Target, an acyl carrier protein from Bacillaceae: MLTKENLLESCLNAIGDLKDIEPSRINMEDKIFADLGFDSLSFLELIVTLEFEFDKEFDYLAHETDDFSVGVLIQKISEGQDK

Starting antibody Fv: VH: EVQLQESGPSLVKPSQTLSLTCSVTGDSRPINIWSWIRKFPGNKLEYMGYIDQRGITYYHPSLKSRISITRDTSKNQYYLQLNSVTTEDTATYYCARHLLDYWGQGTSVTVSS VL: DIVLTQSPATLSVTPGDSVSLSCRASQSVSKTLHWYQQKSHESPRLLIKYASQSASGIPSRFSGSGSGTDFTLSINSVETEDFGMYFCQQSHSSPVTFGGGTKLEIK

Backbone model:
């Protein structure tokens, strides 16, 4: 079941695996691109990883143009799934 | 299923511009990245760059001054332009979808006088 | 740039043998290391993604392992259609880079 708590835990673990960062060192205010070093490719890899884990599609993220924090990413996914 | 096919000239003279087209058919998800990769004689692969669904591009630093990747989403086509080519640009050129799970069949380009 | 060093450069085997191909990264790429097969006159085919996940439609005799800097592609009981080139590729750090390849050939 996709919940905000499960999504947060999975997101931190996936970021940690992709960027070789201890999940406990990732802050909710860290910017995905600027602070965590993601680019378009690694961001897509993060999204595909989470989609596989939750058996969902996050296609609504396709139109995001600005950087955002881990916390905002969780919020965007949670809000997109409530539709 | 996604299918990709490269097209363009097979022979280009030094100092000219190499222009290639990647034509894509089949269903694709809205979040996508389209890449250009080339394989040199001797089996060396080089990732040249990409364009994503927003039009954001990335270029390999060694090519940044000469490369342009663009798109026409109405035709579902993606374009590679490589300026000022030399014989060292002789390679097979591929387009591919992220995670490089779908590749075109490749197009061989020779740069020669 | 992250350099991926594949070894051996050539591996000569008889069908039915089991083999391991090595890819070593010059710095950690975590698990973001992928394996491709390319036969003569064909495009690369994704075999293993994220070090150990099988790509769609890939026979179970192909498996991958490793994390950080040392990665292995294993082929259990090589078949005649398996001969060709094998490349590793990392997407952990820009630029994306490929290994120099291992040629798997019939003994």
């Amino acid at each position: 079941m996709l919940t905000k708590e499960n999504l947060l835990e999975s997101c931190l673990n996936a970021i940690g695996d992709l960027k070789d960062i201890e999940p406990s060192r990732i802050n909710m205010e860290d910017k995905i691109f600027a602070d965590l070093g993601f680019d378009s490719l690694s961001f897509l890899e993060l999204i595909v990883t989470l989609e596989f884990e939750f058996d969902k599609e996050f296609d609504y993220l396709a139109h995001e143009t600005d950087d955002f924090s881990v916390g905002v990413l969780i919020q965007k996914i949670s809000e997109g799934q409530d539709k | 299923e996604v299918q990709l096919q490269e097209s363009g000239p097979s022979l280009v003279k030094p100092s000219q511009t190499l222009s290639l087209t990647c034509s894509v058919t089949g269903d694709s998800r809205p979040i996508n990245i389209w890449s250009w990769i080339r394989k040199f004689p001797g089996n060396k692969l080089e990732y040249m760059g990409y364009i994503d669904q927003r039009g954001i591009t990335y270029y390999h630093p060694s090519l940044k001054s000469r490369i342009s990747i663009t798109r026409d989403t109405s035709k579902n086509q993606y374009y590679l332009q490589l300026n000022s080519v030399t014989t060292e640009d002789t390679a097979t050129y591929y387009c591919a979808r992220h995670l490089l799970d779908y590749w075109g069949q490749g197009t061989s380009v020779t740069v020669s006088s | 740039d992250i350099v991926l060093t594949q070894s051996p450069a050539t591996l000569s085997v008889t069908p039915g043998d089991s083999v391991s191909l090595s890819c070593r990264a010059s710095q950690s790429v975590s698990k973001t290391l992928h394996w491709y097969q390319q036969k003569s006159h064909e495009s690369p085919r994704l075999l293993i993604k994220y070090a150990s996940q099988s790509a769609s439609g890939i026979p179970s005799r192909f498996s991958g392992s490793g994390s950080g800097t040392d990665f292995t592609l294993s082929i259990n009981s090589v078949e005649t259609e398996d001969f060709g080139m094998y490349f590793c590729q990392q997407s952990h750090s820009s630029p994306v880079t490929f290994g120099g390849g291992t040629k798997l050939e019939i003994k």

The site is mostly helical. Target Leu41, Leu44, Ile47 and Ala62 form a nonpolar patch beside Ser40, bordered by acidic Asp17, Asp39, Glu45, Glu51 and Asp59. All structures and binding outcomes here come from computational prediction, and none is measured.

Numbering is sequential along each chain. Antibody residues are marked heavy-chain or light-chain, and unmarked residues belong to the target. Each variant is built from and compared with the parent, the best design so far.

## Variant 1

What does heavy-chain Tyr50Val/light-chain Ser91Lys do? The tyrosine rests against Ser40 and Leu41 and hydrogen-bonds to the Ser40 backbone, while the serine bonds to Glu45.

Prediction: Affinity is expected to fall sharply, and no reliable pose emerges. Losing the ring or crowding the interface with lysine could be responsible.

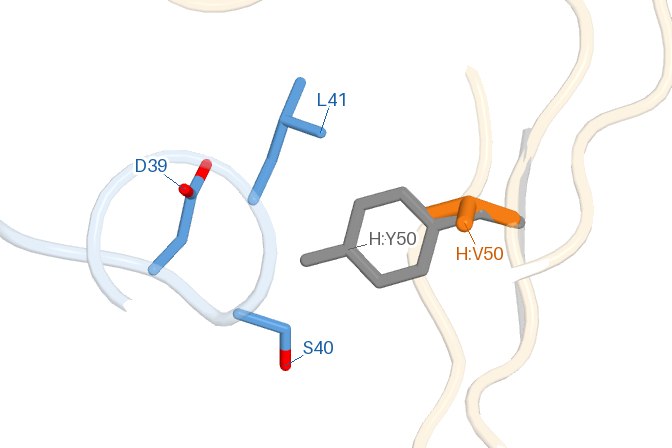
Heavy-chain Tyr50Val laid onto the parent's pose, with the old side chain gray, the new one orange, and target Asp39, Ser40 and Leu41 blue. These views use one predicted model apiece and draw its polar contacts as dashes; the text follows the consensus of the predictions, so the two can differ.

## Variant 2

How does heavy-chain Ile31Glu/light-chain Ser91Asp fare? The isoleucine contacts Leu44, Leu61 and Ala62, and the serine hydrogen-bonds to Glu45.

Prediction: Predicted affinity is lower. The pose shifts, the glutamate meets His63, the aspartate only grazes Leu41 and Glu45, and heavy-chain Arg29 loses its salt bridges. Carboxylates probably suit neither the nonpolar patch nor its acidic border.

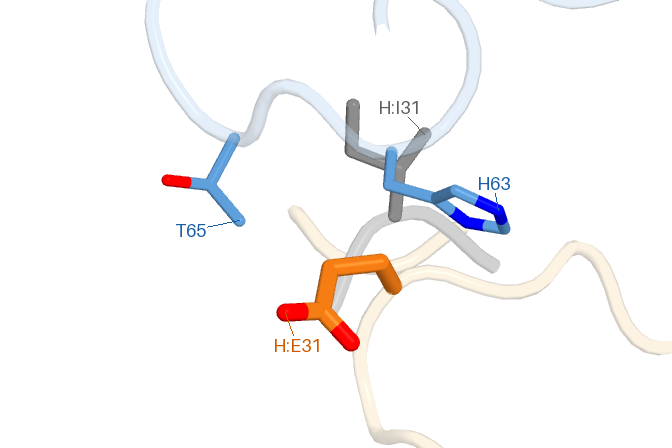
Heavy-chain Ile31Glu near His63 and Thr65, with the parent laid onto the new pose.

## Variant 3

What follows from heavy-chain His98Thr/Leu99Asp? In CDR-H3, the histidine lies against Leu41 and Leu44, and the leucine against Glu45.

Prediction: The pair is expected to reduce affinity. Both new residues merely brush Leu44 in a shifted pose lacking the heavy-chain Arg29 salt bridges. Lost bulk or repulsion from Glu45 may contribute.

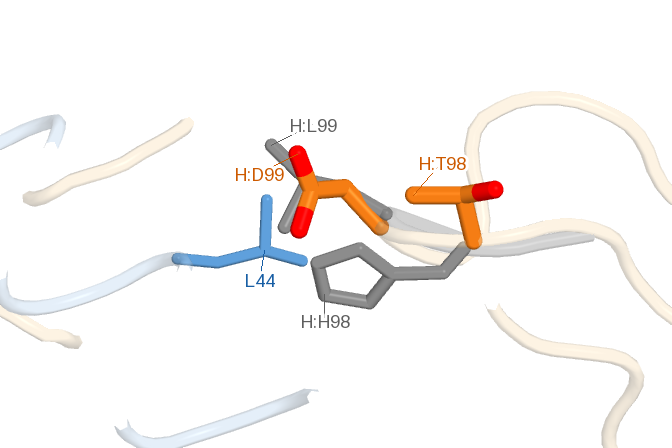
Heavy-chain His98Thr/Leu99Asp near Leu44, with the parent laid onto the new pose.

## Variant 4

What does heavy-chain Arg29Asn do alone? This CDR-H1 arginine forms salt bridges with Glu51 and Asp59.

Prediction: Predicted affinity is lower. Asparagine finds no lasting contact, and heavy-chain Tyr50 loses its bond to the Ser40 backbone. Engaging these acids seems to require a long, positively charged side chain.

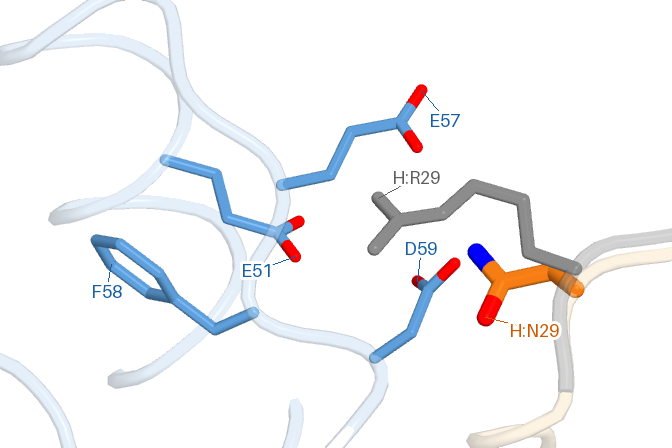
Heavy-chain Arg29Asn with Glu51, Glu57, Phe58 and Asp59.

## Variant 5

What about heavy-chain Arg29Phe/light-chain His92Lys? The arginine pairs with Glu51 and Asp59, and the CDR-L3 histidine hydrogen-bonds to the Leu18 backbone.

Prediction: These changes are expected to reduce affinity. Lysine touches Leu18, bonds to the Asp17 backbone and pairs with Asp20, but phenylalanine has no stable partner. Losing the arginine probably outweighs those gains.

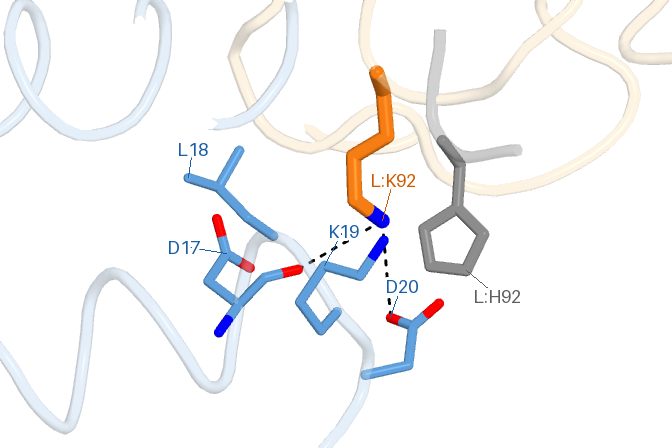
Light-chain His92Lys with Asp17, Leu18, Lys19 and Asp20.

## Variant 6

How does heavy-chain Arg54Ser/light-chain Ser28Ala compare? The CDR-H2 arginine hydrogen-bonds to Ser40 and the Glu64 backbone, while the CDR-L1 serine skims Asp20.

Prediction: Predicted affinity is about the same, and the parent stays. Neither replacement holds a contact, suggesting that this arginine's bonds add little.

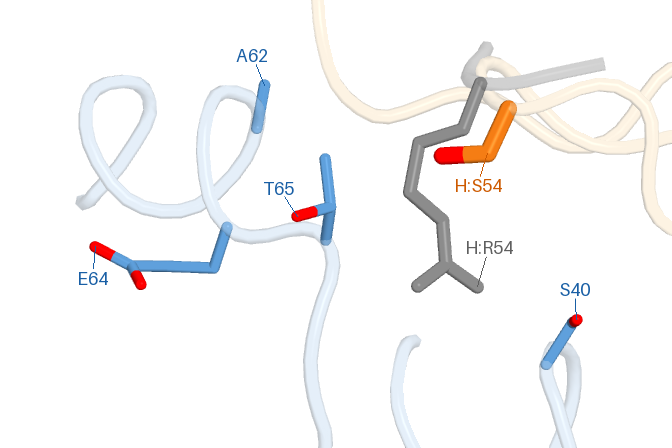
Heavy-chain Arg54Ser with Ser40, Ala62, Glu64 and Thr65.

## Variant 7

What happens with heavy-chain Ile31Val/Tyr50Ser? The isoleucine meets Leu44, Leu61 and Ala62, and the tyrosine covers Ser40 and Leu41.

Prediction: Predicted affinity is far lower. Valine touches Asp59 and Ala62 but misses Leu44, while serine bonds to Ser40 without replacing the ring's packing. Heavy-chain Asp52 also loses its Ser40 bond. Together, the smaller residues likely leave the patch poorly covered.

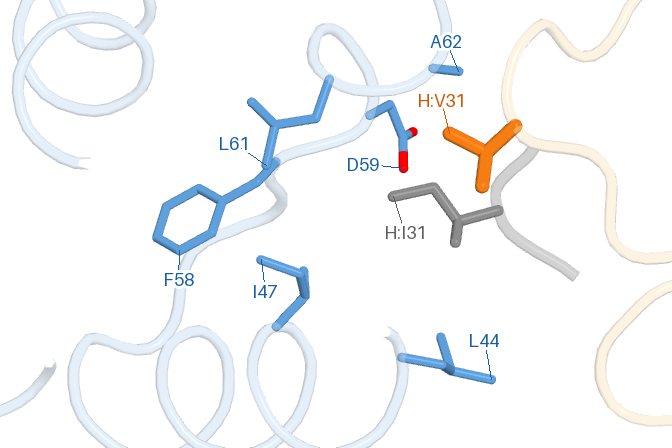
Heavy-chain Ile31Val with Leu44, Ile47, Asp59, Leu61 and Ala62.

## Variant 8

What is the effect of heavy-chain His98Tyr? The histidine sits against Leu41 and Leu44.

Prediction: Expected affinity is essentially unchanged, so the parent is kept. Tyrosine contacts Leu41 and hydrogen-bonds to Glu45, perhaps offsetting the loss of Leu44 packing and of the bridge from heavy-chain Arg29 to Asp59.

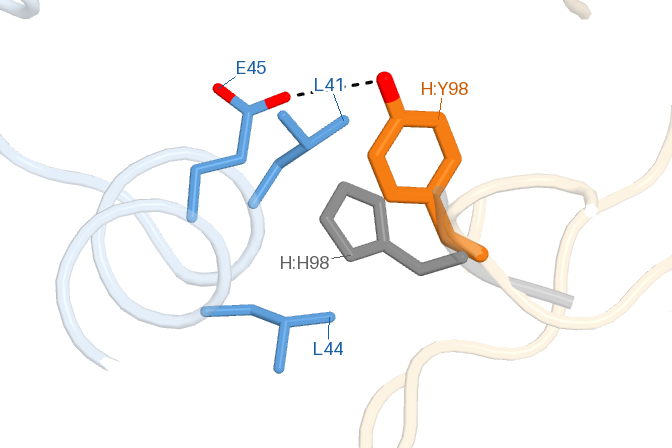
Heavy-chain His98Tyr with Leu41, Leu44 and Glu45.

## Variant 9

Where does heavy-chain Asp52Trp/light-chain Lys31Ser lead? The CDR-H2 aspartate hydrogen-bonds to Ser40, and the lysine has no consistent target partner.

Prediction: The pair is expected to reduce affinity greatly, and the antibody cannot be placed with confidence. Tryptophan may be too bulky beside Ser40, though removing a positive charge could also matter against this acidic target.

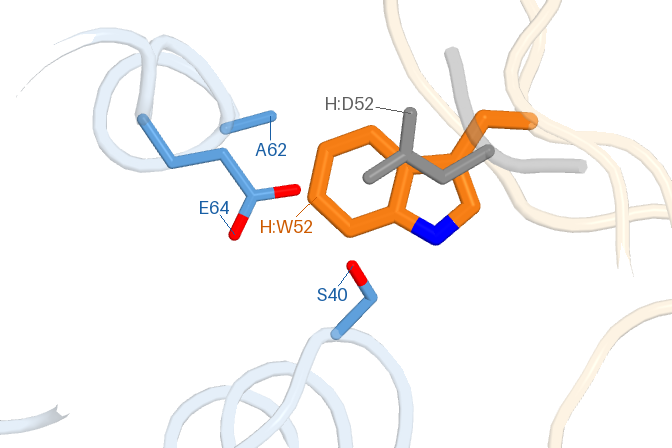
Heavy-chain Asp52Trp with Ser40, Ala62 and Glu64.

## Variant 10

What comes of heavy-chain His98Trp/light-chain Ser30Arg? The histidine contacts Leu41 and Leu44, while the serine touches Asp20 and bonds to the Asp17 backbone.

Prediction: Predicted affinity is lower. Tryptophan keeps the packing and bonds to Glu45, and the new arginine pairs with Asp17 and Asp20. However, heavy-chain Arg29 loses its salt bridges, which may be worth more.

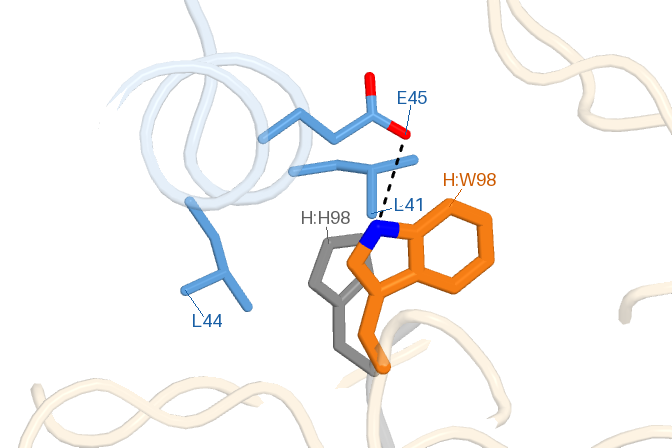
Heavy-chain His98Trp with Leu41, Leu44 and Glu45.

## Variant 11

How does heavy-chain Arg29Leu/Asp52Glu perform? The arginine bridges to Glu51 and Asp59, and the aspartate hydrogen-bonds to Ser40.

Prediction: This variant has lower predicted affinity. Leucine holds no contact, glutamate touches Ser40 without the bond, and a shift in pose takes heavy-chain Ile31 off Leu44 and Ala62. The original polar contacts may help position the loops.

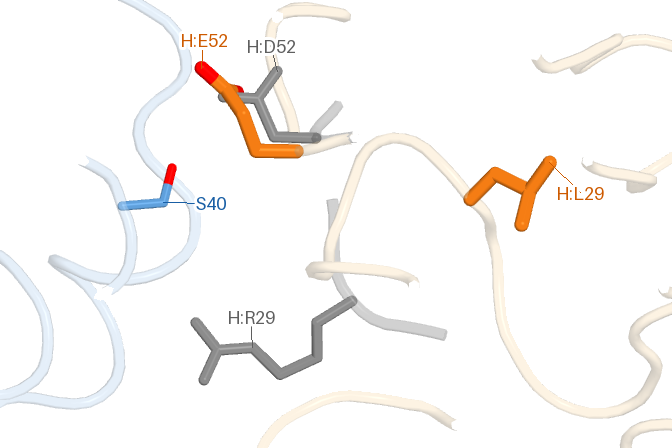
Heavy-chain Arg29Leu/Asp52Glu and Ser40, with the parent laid onto the new pose.

## Variant 12

What does heavy-chain Ile31Leu do? The CDR-H1 isoleucine lies against Leu44, Leu61 and Ala62.

Prediction: The change is expected to enhance affinity, and this variant becomes the parent. Leucine keeps Leu44 and Ala62 and trades Leu61 for Ile47. Heavy-chain Pro30 gains Ala62, while heavy-chain Leu99 leaves Glu45. Branching farther from the backbone probably fits the patch better.

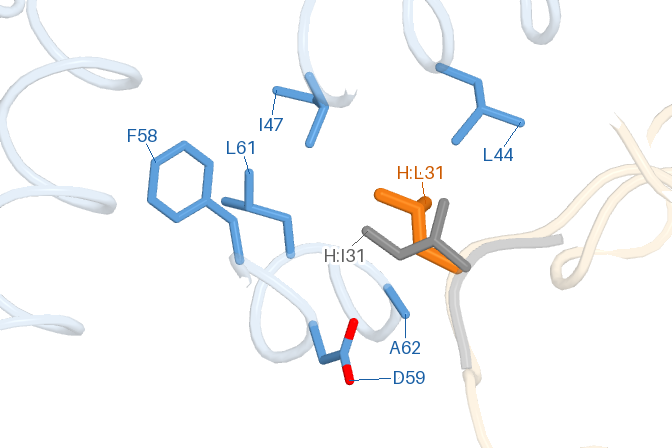
Heavy-chain Ile31Leu with Leu44, Ile47, Leu61 and Ala62.

## Variant 13

What about heavy-chain Gln53Phe/light-chain Val96Asp? The glutamine rests on Ala62, and the valine just reaches Leu41.

Prediction: Predicted affinity is much lower. Phenylalanine adds contact with Phe43, but heavy-chain Leu31 loses Leu44. Aspartate still only grazes Leu41, where a charge in nonpolar surroundings may be costly.

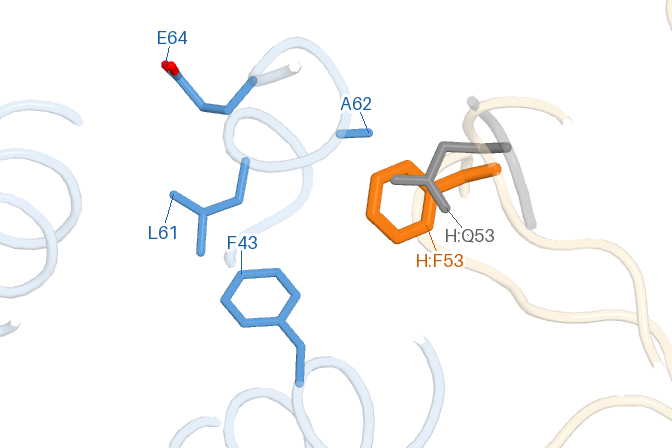
Heavy-chain Gln53Phe with Phe43, Leu61, Ala62 and Glu64.

## Variant 14

How does heavy-chain Arg29Leu/light-chain Ser94Gly fare? The arginine pairs with Glu51 and Asp59 and touches Glu57, while the serine only brushes Asp39 in this parent.

Prediction: The combination is expected to reduce affinity sharply. Neither new residue keeps a contact, the pose moves, and heavy-chain Leu31 leaves Leu44. Arginine again looks like an anchor, although glycine may also loosen CDR-L3.

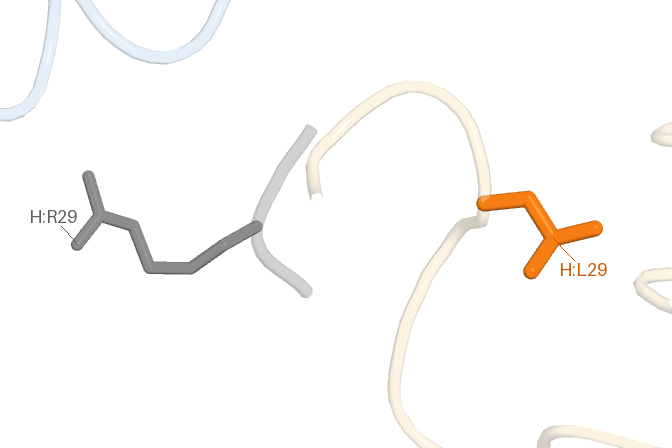
Heavy-chain Arg29Leu, with the parent laid onto the new pose and no target residue near enough to draw.

## Variant 15

What follows from heavy-chain Leu31Asn/light-chain Ser30Asp? The leucine contacts Leu44, Ile47 and Ala62, and the serine lightly touches Asp17.

Prediction: Predicted affinity is far lower, with no dependable pose to interpret. An amide on the nonpolar patch and an acid near Asp17 are both plausible penalties.

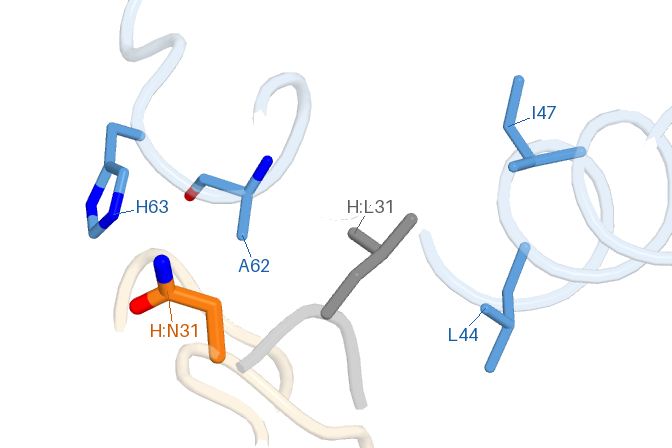
Heavy-chain Leu31Asn laid onto the parent's pose, with Leu44, Ile47, Ala62 and His63.

## Variant 16

What happens with heavy-chain Pro30Ala/light-chain Thr32Arg? The proline rests against Asp59 and Ala62, and the CDR-L1 threonine skims Leu18 and Glu45.

Prediction: Predicted affinity is higher, and both changes are carried forward. The arginine lies against Leu18 and forms salt bridges with Asp17 and Glu45. The backbones of heavy-chain Ala30 and Leu31 now hydrogen-bond to Asp59. Charge pairing and the backbone NH that proline lacked could each help, but their shares are unknown.

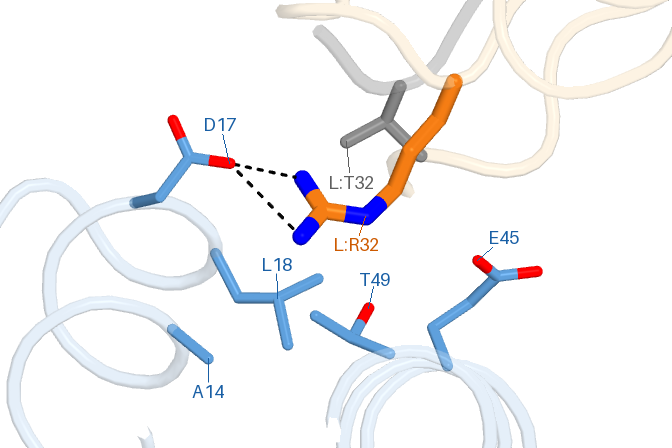
Light-chain Thr32Arg with Ala14, Asp17, Leu18, Glu45 and Thr49.

## Variant 17

What does heavy-chain Leu31Asn do alone? The leucine touches Leu44, Ile47, Ala62 and Asp59, and its backbone bonds to Asp59.

Prediction: It is expected to reduce affinity. Asparagine retains only Ala62, and heavy-chain Ala30 loses its Asp59 bond. Since the two side chains are similar in size, nonpolar character appears to be what matters.

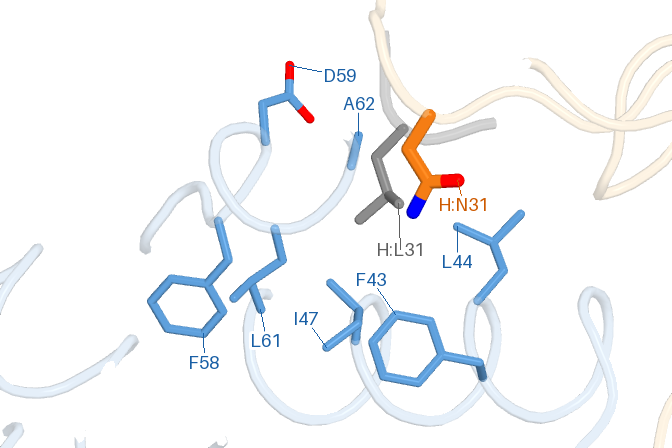
Heavy-chain Leu31Asn with Leu44, Ile47, Asp59 and Ala62.

## Variant 18

How does heavy-chain Asn32Gln/Ile33Leu compare? The asparagine grazes Leu44, and the isoleucine contacts Leu41 and Leu44.

Prediction: The pair is expected to enhance affinity and is kept. Glutamine still only brushes Leu44, while leucine covers Ser40 as well as Leu41 and Leu44. A closer fit by leucine is plausible, though neither change is tested alone.

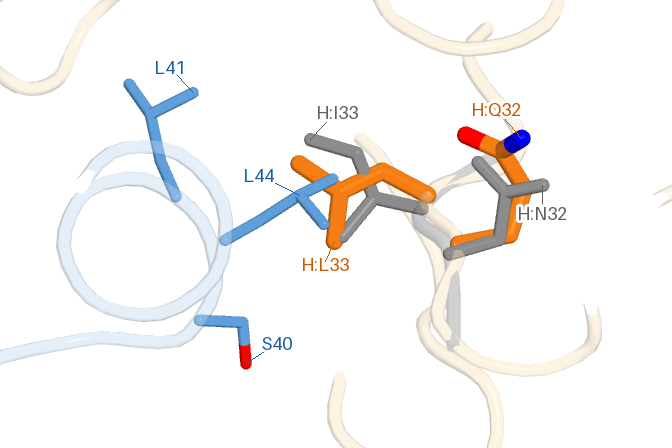
Heavy-chain Asn32Gln/Ile33Leu with Ser40, Leu41 and Leu44.

## The resulting design

Variant 18 is the best overall, with far higher predicted affinity than the start and a confidently modelled interface. It carries heavy-chain Pro30Ala/Ile31Leu/Asn32Gln/Ile33Leu and light-chain Thr32Arg.

Final sequence: VH: EVQLQESGPSLVKPSQTLSLTCSVTGDSRALQLWSWIRKFPGNKLEYMGYIDQRGITYYHPSLKSRISITRDTSKNQYYLQLNSVTTEDTATYYCARHLLDYWGQGTSVTVSS VL: DIVLTQSPATLSVTPGDSVSLSCRASQSVSKRLHWYQQKSHESPRLLIKYASQSASGIPSRFSGSGSGTDFTLSINSVETEDFGMYFCQQSHSSPVTFGGGTKLEIK

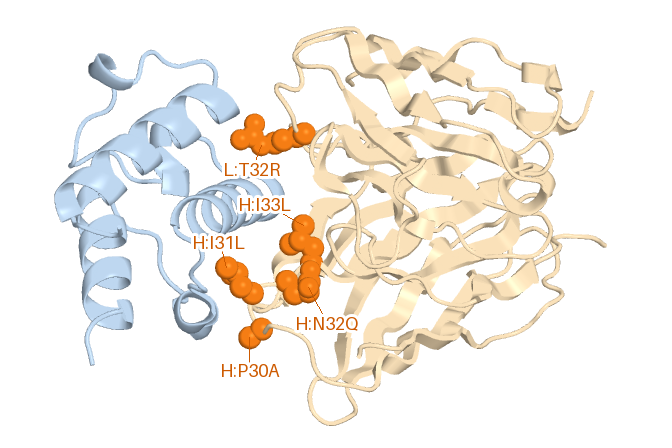
The whole final complex, with the target pale blue, the antibody pale orange, and side chains that differ from the start as orange spheres.

## What does this target want from a binder?

The predictions favor well-fitted nonpolar side chains at the center: heavy-chain Leu31 against Leu44, Ile47 and Ala62, and heavy-chain Leu33 against Ser40, Leu41 and Leu44. Beside them, the best design keeps the ring of heavy-chain Tyr50 and the short hydrogen-bonding heavy-chain Asp52 at Ser40, though these are only tested in paired changes. Histidine and tyrosine serve about equally at heavy-chain position 98.

At the acidic border, the predictions favor long, positive side chains: heavy-chain Arg29 for Glu51 and Asp59, and light-chain Arg32 for Asp17 and Glu45. The CDR-H1 backbone adds hydrogen bonds to Asp59, and the small, polar light-chain Ser91 bonds to Glu45. Heavy-chain Arg54 appears dispensable.

They disfavor replacing heavy-chain Arg29, making heavy-chain position 31 polar, and shrinking the residues over the patch. Every variant that adds an acid also has lower predicted affinity, although each carries a second change. New contacts elsewhere do not appear to repay the loss of the heavy-chain Arg29 salt bridges.